Substitutions in an antibody Fv designed against a KTSC domain-containing protein

The target was a KTSC domain-containing protein: MERIPVQSSNLASVGYDSGTATLEVEFLSGAVYQYFGVPESVYEGLLNAPSKGRYLDQFVKKAGYSYARIA

The starting Fv, numbered sequentially along each chain, was: VH: QVQLVQSGAEVKKPGASVKVSCKAFGYTFTDYSIHWVRQAPGQGLEWVGWIDPYRGVGNYAQKFQGRVTMTRDTSISTAYMELSRLRSDDTAVYYCARRGELRVPLPIWGQGTMVTVSS VL: DIQMTQSPSSVSASVGDRVTIACRASESVDDRLNWYQQRPGKAPQLLIYAADTLQSGVPSRFSGSGSGTDFTLTINSLQPEDFATYYCQQSPTLPWTFGGGTKLEIK

The predicted pose of the binder on its target:
Amino acid sequence: MERIPVQSSNLASVGYDSGTATLEVEFLSGAVYQYFGVPESVYEGLLNAPSKGRYLDQFVKKAGYSYARIA
Amino acid sequence: QVQLVQSGAEVKKPGASVKVSCKAFGYTFTDYSIHWVRQAPGQGLEWVGWIDPYRGVGNYAQKFQGRVTMTRDTSISTAYMELSRLRSDDTAVYYCARRGELRVPLPIWGQGTMVTVSS
Amino acid sequence: DIQMTQSPSSVSASVGDRVTIACRASESVDDRLNWYQQRPGKAPQLLIYAADTLQSGVPSRFSGSGSGTDFTLTINSLQPEDFATYYCQQSPTLPWTFGGGTKLEIK
Repeated sequence: MERIPVQSSNLASVGYDSGTATLEVEFLSGAVYQYFGVPESVYEGLLNAPSKGRYLDQFVKKAGYSYARIA
Repeated sequence: QVQLVQSGAEVKKPGASVKVSCKAFGYTFTDYSIHWVRQAPGQGLEWVGWIDPYRGVGNYAQKFQGRVTMTRDTSISTAYMELSRLRSDDTAVYYCARRGELRVPLPIWGQGTMVTVSS
Repeated sequence: DIQMTQSPSSVSASVGDRVTIACRASESVDDRLNWYQQRPGKAPQLLIYAADTLQSGVPSRFSGSGSGTDFTLTINSLQPEDFATYYCQQSPTLPWTFGGGTKLEIK
């Protein structure tokens, strides 16, 4: 999945695949997670958020999407 | 009422494949993911994988990667799990189950399909 | 993969007893821990999700507690229909994983 670099204290890059509804997040630690069943509007909100880390926590992690660490 | 109805029991030889069906009733089939969980005789539950019926994509547990394929036919509201290169330790009841809303994992289960692999 | 460890593996109890079943995750699952009941020859049924929330139609004698790695299922005043096998399961991380089960038998 292609990812776009972002400016964040926690995230290095983010990507979204609308064909699979999968959000992919690379953290500055080097960890990479995929979140499943994520609406594209949530990805767009993440891109536009003033704090991407806080947005991810509130609207992705705490929303209840399943996920897997892939790196 | 929301219901999942699975195909009947199968008896297979090692090396063959099996395809189990799971027909959904009482809800919009493409709105909820379908998970497959198996249970060997006298044993616990093991997650096999899942499919998004709207997009036809999903993920499989690493143990099954390369041997399992999950598909669906939206025109008949039916999900399928195909397991290939069967071994005797694949003998199990295979359940399909529907995910609930976010945070509600598997509220709806099919009746299970017994797959017996013996020579 | 997140390993789920249940204890005890079996318990023998009488109608009216209080039973507690433990589940431990190998890493934090926050509150995303679920409990299922399986009667012999039947599919599992969801009892509790999000650690402590009862699924619709589940009797109030069932309760769940815990967060992080340590969780419990409690059954107050056992009824004859409660003799079954109970499984915990974590749902946020794929692959989803189940505990080994706890068989609750009549004494």

All structures and effects here came from comparing computed models of the complex, and none was measured.

With VH D52->Y, the Fv was predicted to bind the target far less avidly than the starting design did. VH D52, in CDR-H2, had made no consistent contact with the target, and with tyrosine there the complex could no longer be modelled with confidence. No lost side-chain contact accounted for this, though a large ring may have been hard to fit where a short aspartate had been. The starting sequence remained the working design.

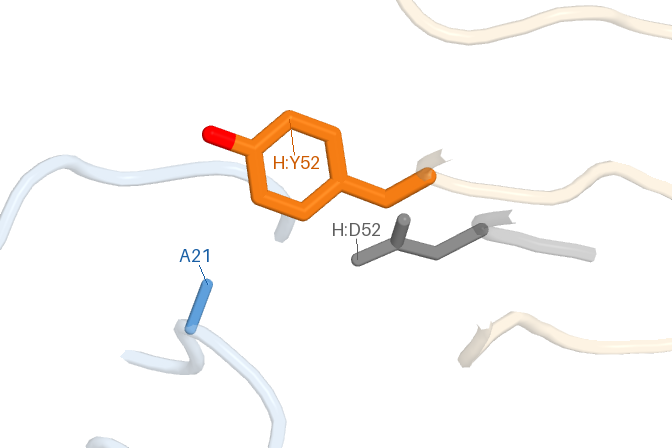
VH D52->Y is shown near target A21, with the old side chain in gray, the new one in orange and the target in blue. Throughout, dashed lines are the polar contacts of just the one model drawn; only those that persist from model to model count as bonds in the text.

In the computational screen, VH V57->N was predicted to strengthen binding. This CDR-H2 position lay against target T20 as either valine or asparagine, and a small polar amide plausibly suited that loop threonine better. Elsewhere, VH R55 lost its hydrogen bond to the backbone of target S18, while VL R32 stopped resting on target G64 and gained a hydrogen bond to the backbone of target K61. These trades did not clearly explain the gain. VH N57 was carried forward into the working design.

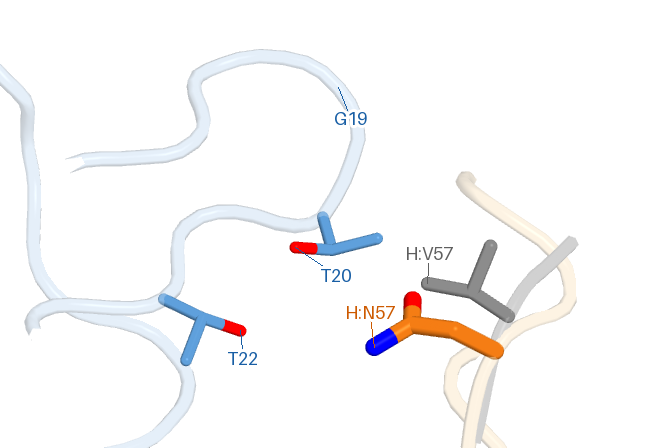
VH V57->N is shown with target G19, T20 and T22.

Relative to the working design, VH R103->N/VL R32->Y was likely very detrimental to binding. VH R103, in CDR-H3, had hydrogen bonded to the backbone of target K62 and leaned on target A63, while VL R32, in CDR-L1, had bonded to the backbone of target K61. The mutant gave no reliable binding mode. Arginine is well suited to reaching backbone carbonyls at the end of a helix, and neither replacement offered its long, charged side chain, but the damage could not be assigned to either one. Both arginines stayed.

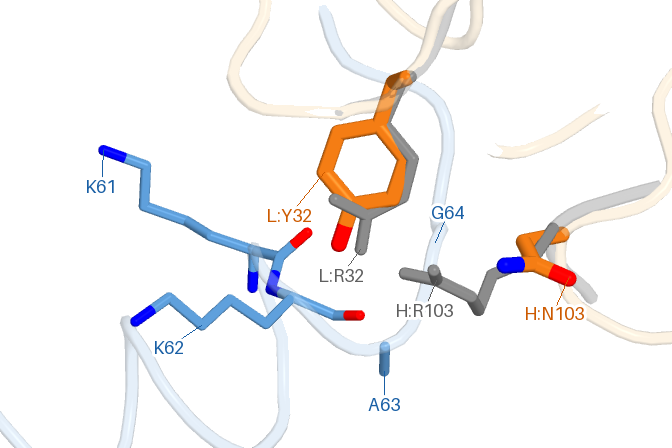
VH R103->N/VL R32->Y is overlaid on the earlier design's pose, with target K61, K62, A63 and G64.

With VL S91->T/VL P92->A, the Fv was expected to bind much less avidly. In CDR-L3, VL S91 had only grazed target S66, but VL P92 had sat against target Y67 and shared a main-chain hydrogen bond with it. No convincing complex emerged for the mutant. Pairing with a target strand depends on loop shape, which either an added branch or the loss of the proline ring could have disturbed. The pair was dropped.

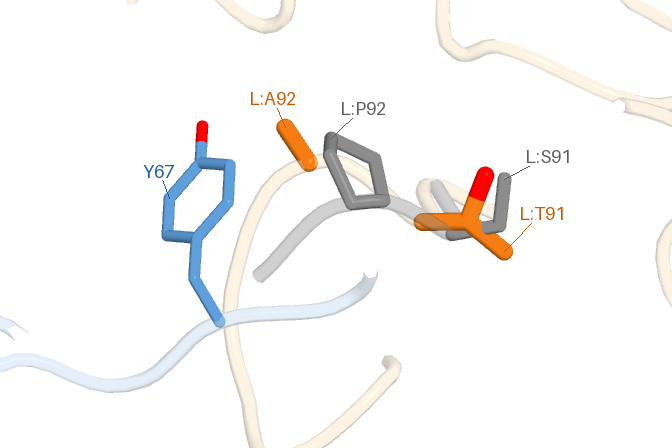
VL S91->T/VL P92->A is overlaid on the earlier design's pose, with target Y67.

The screen predicted that VH N57->R/VH N59->S would weaken binding greatly. VH R57 still lay against target T20, whereas VH S59 lost the faint contact that asparagine had made with target F36. VL R32 gained packing and a backbone hydrogen bond at target G64, and the VL S91 main chain gained a hydrogen bond to target S66. The contacts therefore did not explain such a large drop, and these CDR-H2 substitutions were not kept.

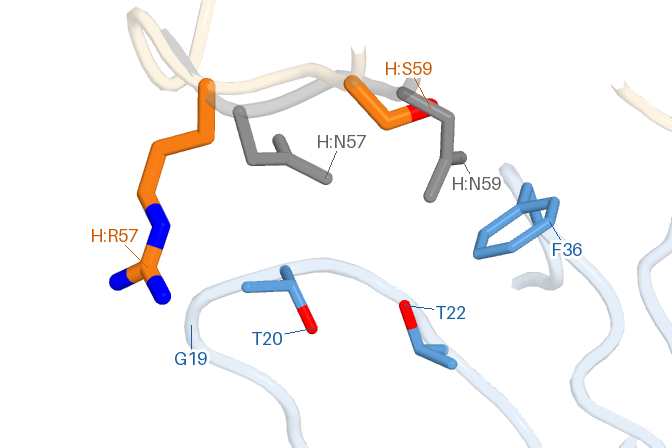
VH N57->R/VH N59->S is shown with target G19, T20, T22 and F36.

VH N59->F/VL R32->Y was likely to be very harmful to binding compared with the working design. VH N59 had brushed target F36, and VL R32 had bonded to the backbone of target K61. An aromatic neighbor for target F36 might look attractive, but the mutant could not be placed reliably on the target. Tyrosine at VL position 32 had now appeared in two unfavorable pairs, which made it a suspect without isolating it. Neither substitution was retained.

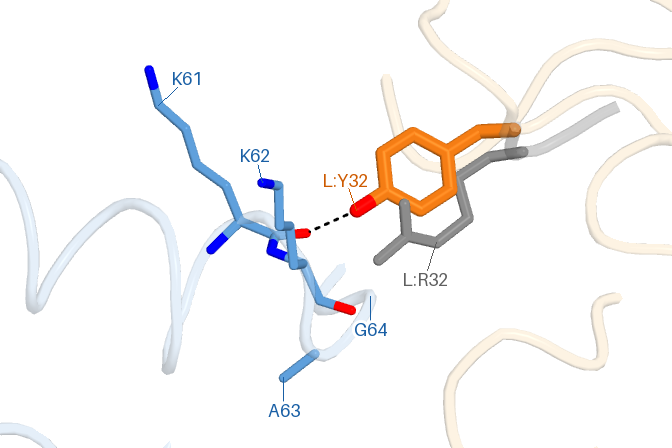
VL R32->Y is shown with target K61, K62, A63 and G64.

With VH R55->I/VH N59->G, predicted binding became far weaker. VH R55, in CDR-H2, had stretched across target G19, T20 and A21, and VH N59 had lightly touched target F36. The mutant's binding mode was uncertain. Isoleucine may have been too short to cover that stretch, and glycine may have loosened the CDR, but the two effects could not be separated. The working design was unchanged.

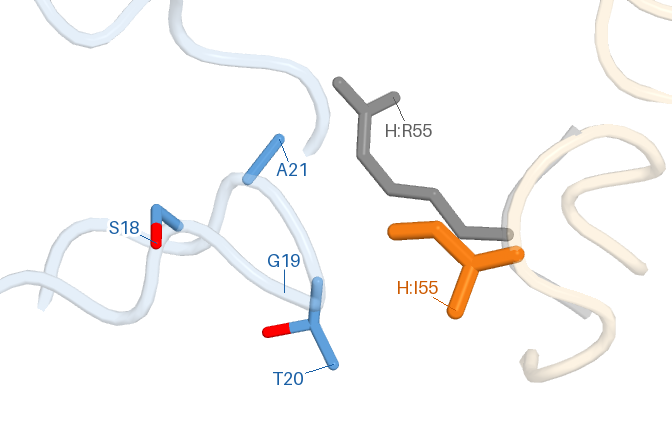
VH R55->I is overlaid on the earlier design's pose, with target S18, G19, T20 and A21.

In the screen, VH R103->F was predicted to weaken binding sharply. The arginine had bonded to the backbone of target K62 and rested on target A63, and without it no dependable complex was found. Phenylalanine can pack against an alanine but has no side-chain hydrogen bond donor. This single substitution suggested that the end of the target helix needed arginine's polar tip, and VH R103 was kept.

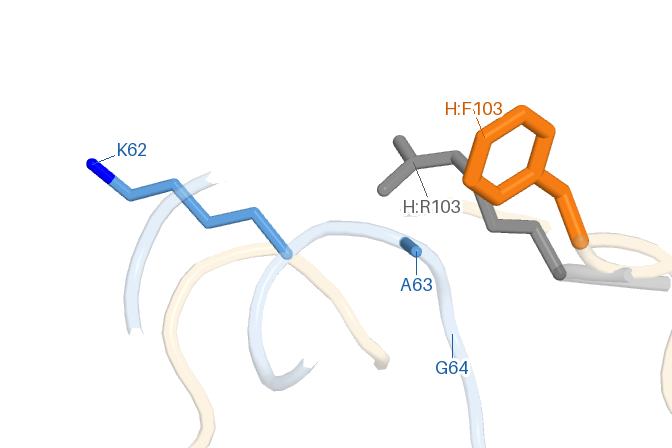
VH R103->F is overlaid on the earlier design's pose, with target K62, A63 and G64.

On its own, VL P92->A was likely highly detrimental relative to the working design. The proline had provided both packing and a main-chain hydrogen bond at target Y67, and the alanine mutant had no well-defined placement. Alanine can in principle make the same backbone bond, so the ring's contact surface or its restraint on CDR-L3 probably mattered. The proline stayed.

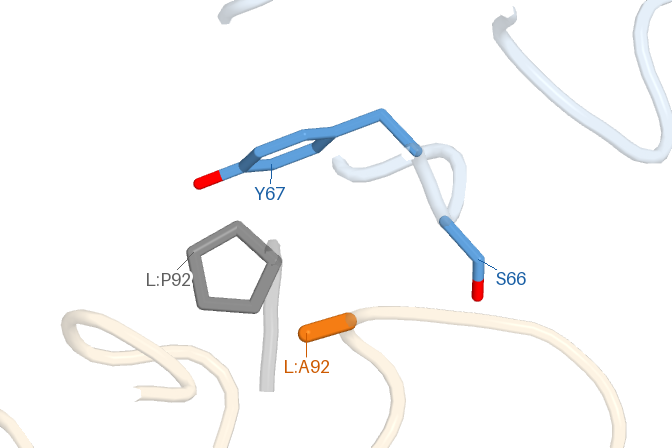
VL P92->A is shown with target S66 and Y67.

With VL L94->W, the Fv was predicted to hold the target far less tightly. This CDR-L3 leucine had nestled against target F36 and S66 while its main chain hydrogen bonded to that of target Y67. The mutant could not be modelled confidently in complex. A much larger indole may have crowded the site and kept the two backbones apart, and the substitution was discarded.

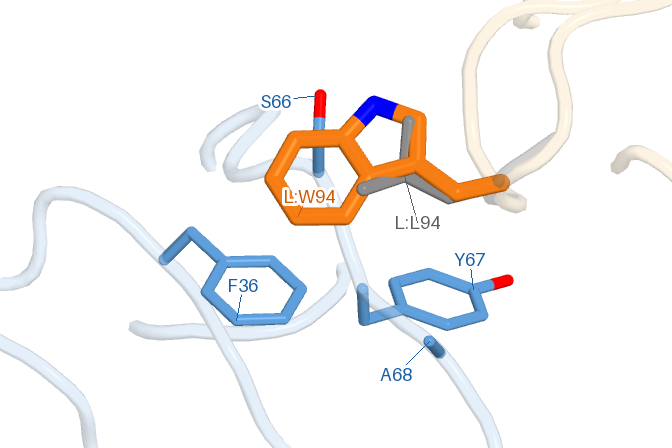
VL L94->W is overlaid on the earlier design's pose, with target F36, S66, Y67 and A68.

The screen predicted that VL T93->W would strengthen binding. The threonine, also in CDR-L3, had hardly reached target Y67, whereas tryptophan lay against both target Y33 and Y67. The broad indole probably covered aromatic surface that the small side chain had left unused. VH R55 also recovered its hydrogen bond to the backbone of target S18, and VL R32 moved its bond from the backbone of target K61 to that of target G64, where it packed again. VL W93 joined VH N57 in the working design.

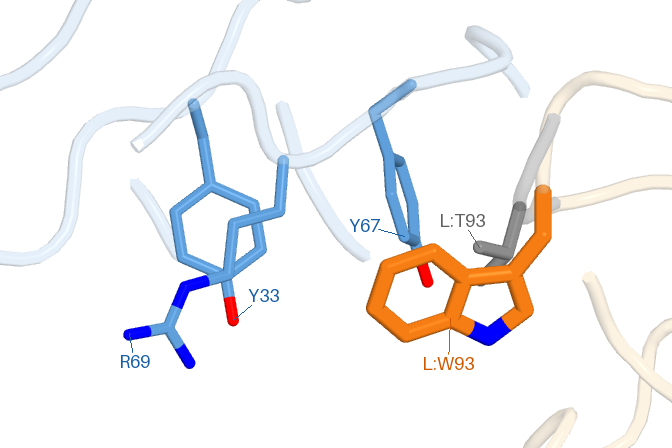
VL T93->W is shown with target Y33, Y67 and R69.

Against this updated working design, VL S91->T/VL P92->A was again likely very detrimental. The VL S91 main chain had been hydrogen bonded to target S66, and VL P92 had kept its packing and backbone pairing with target Y67. The mutant yielded no trustworthy complex, so the neighboring tryptophan apparently did not make the loop more tolerant. The pair was left out.

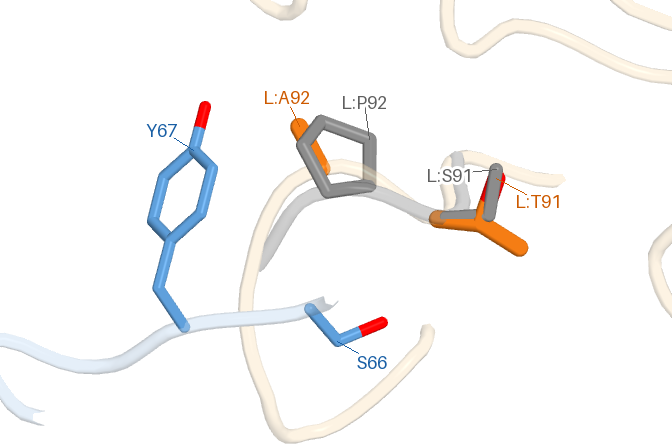
VL S91->T/VL P92->A is overlaid on the earlier design's pose, with target S66 and Y67.

With VH D52->Y in this background, the Fv was expected to bind far less avidly. The aspartate had no persistent target contact, and the tyrosine did reach target T20, while VH Y54 came to rest on target G19. However, VH R55 lost its bond to the backbone of target S18 and its contact with target A21, and VH N57 lost a hydrogen bond it had by then formed with the backbone of target T20. The ring seemed to gain its contact by displacing more useful ones, and VH D52 stayed.

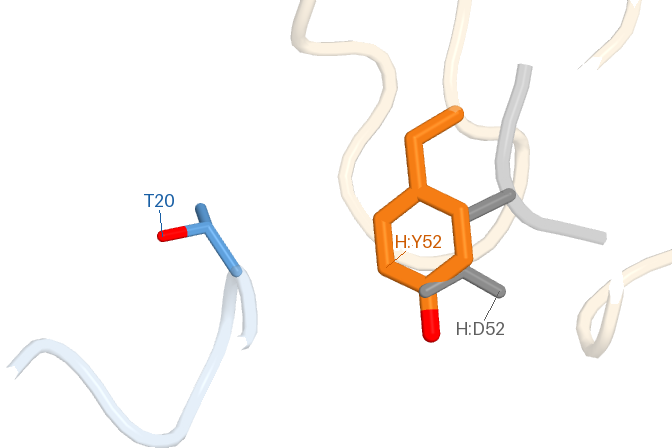
VH D52->Y is shown with target T20.

In the screen, VH S33->F was predicted to weaken binding severely. This CDR-H1 serine had made no stable contact with the target, and the phenylalanine mutant had no clear binding mode. The contacts offered no explanation, and the mutant was not carried forward.

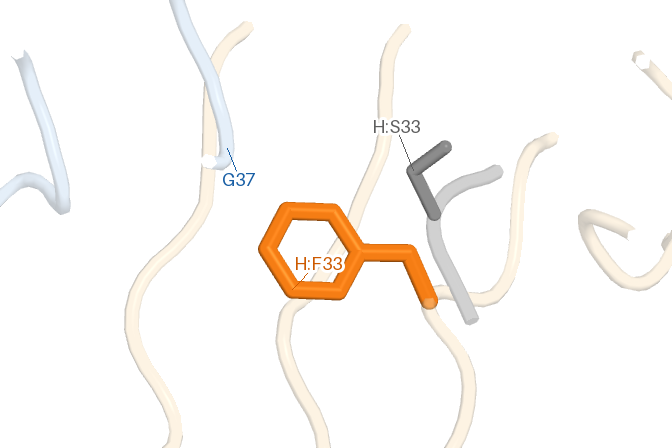
VH S33->F is shown with target G37.

VL P92->A, now next to VL W93, was likely much worse for binding than the working design. The proline had still been lying against target Y67 and pairing with its backbone, and alanine again left the complex unresolved. Seeing this in two backgrounds strengthened the inference that the ring itself mattered, and it was retained.

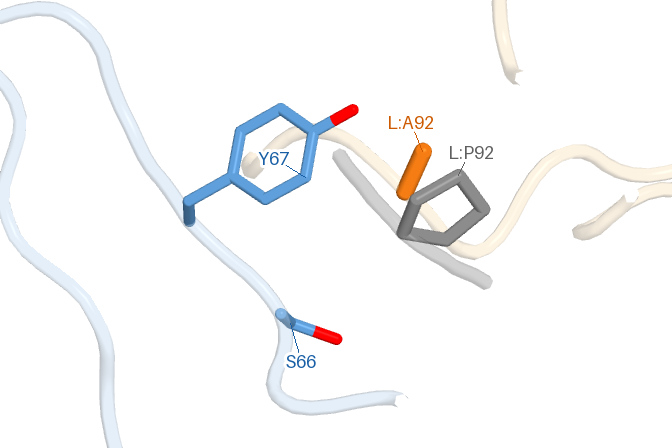
VL P92->A is shown beside target S66 and Y67.

With VH S33->F/VH Y54->K, the Fv was predicted to bind more avidly. Neither original residue had touched the target consistently. VH F33 now lay on target G37, where the absence of a side chain can let a ring approach the backbone, while VH K54 in CDR-H2 made no lasting contact. VH W50 gained contact with target S66, and VH N57 lost its hydrogen bond to the backbone of target T20. Because the phenylalanine alone had fared so poorly in the same background, the lysine evidently mattered, perhaps because removing the tyrosine let the loops accommodate a new ring. The lysine was never tried alone, and both substitutions entered the working design.

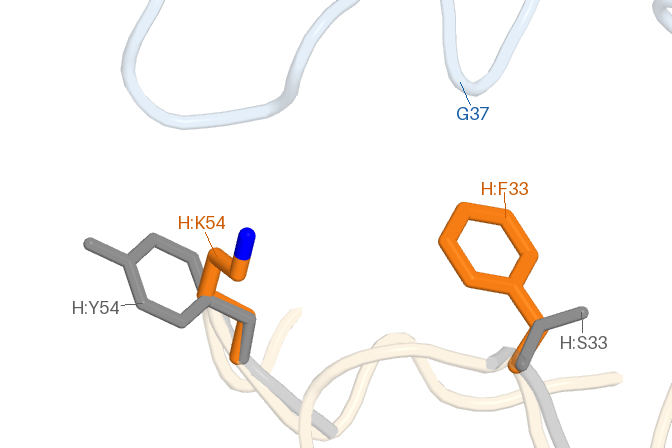
VH S33->F/VH Y54->K is shown with target G37.

Relative to that working design, VL S91->T was likely strongly detrimental. The serine had hydrogen bonded to target S66 through its main chain, and the threonine mutant could not be positioned with confidence. Threonine keeps both that backbone group and a hydroxyl, so its extra methyl may have crowded or reshaped CDR-L3. The serine was kept.

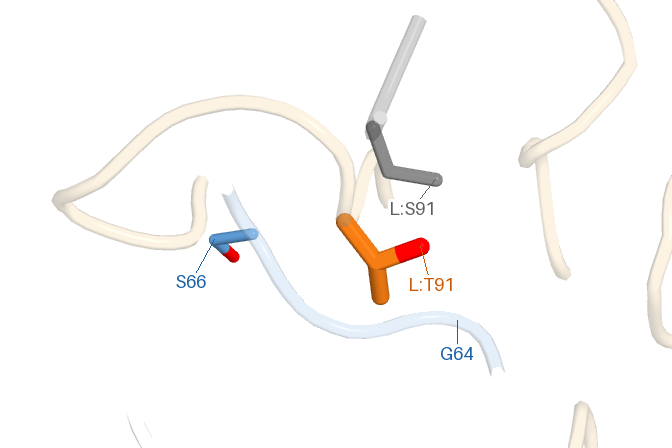
VL S91->T is shown with target G64 and S66.

The best design overall carried VH S33->F/VH Y54->K/VH V57->N/VL T93->W. Its interface was modelled with confidence, and it was predicted to bind far better than the starting Fv.

Its sequence was: VH: QVQLVQSGAEVKKPGASVKVSCKAFGYTFTDYFIHWVRQAPGQGLEWVGWIDPKRGNGNYAQKFQGRVTMTRDTSISTAYMELSRLRSDDTAVYYCARRGELRVPLPIWGQGTMVTVSS VL: DIQMTQSPSSVSASVGDRVTIACRASESVDDRLNWYQQRPGKAPQLLIYAADTLQSGVPSRFSGSGSGTDFTLTINSLQPEDFATYYCQQSPWLPWTFGGGTKLEIK

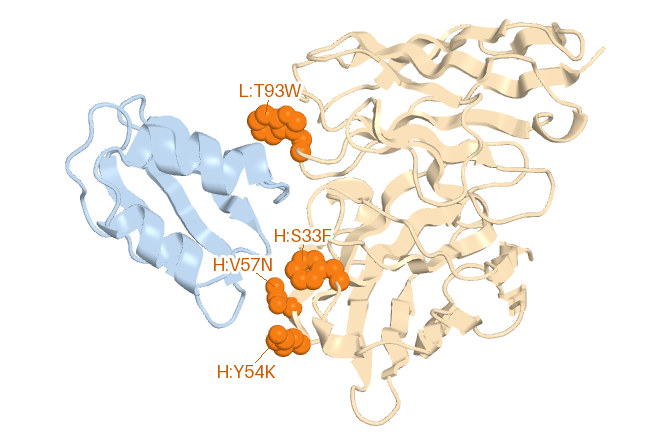
The whole final complex is shown with the target in pale blue, the Fv in pale orange and the side chains that differ from the start as orange spheres.

Taken together, the predictions favored a binder whose CDR-L3 ran along the target strand at S66 and Y67. That meant a small serine at VL S91, the ring of VL P92 and a moderately sized hydrophobic side chain at VL L94, all making main-chain hydrogen bonds, with VL W96 also bonding to target S66. A large aromatic was favored at VL W93, over target Y33 and Y67. Around target K62 to Y65, the models favored arginines that could reach the backbone, at VH R103 and, on less direct evidence, VL R32, with VH L102 supplying hydrophobic contact.

Elsewhere, the preferred arrangement had VH W50 against target F36 and S66, the long VH R55 across target S18 to A21, and the small polar VH N57 at target T20. VH F33 on target G37 was favored only together with VH K54. The predictions argued against tyrosine in place of VH D52, phenylalanine in place of VH R103, tryptophan in place of VL L94, and even the modest substitutions VL S91->T and VL P92->A. Replacing VH N59 also fared poorly, but only in pairs, so its own requirements remained unknown.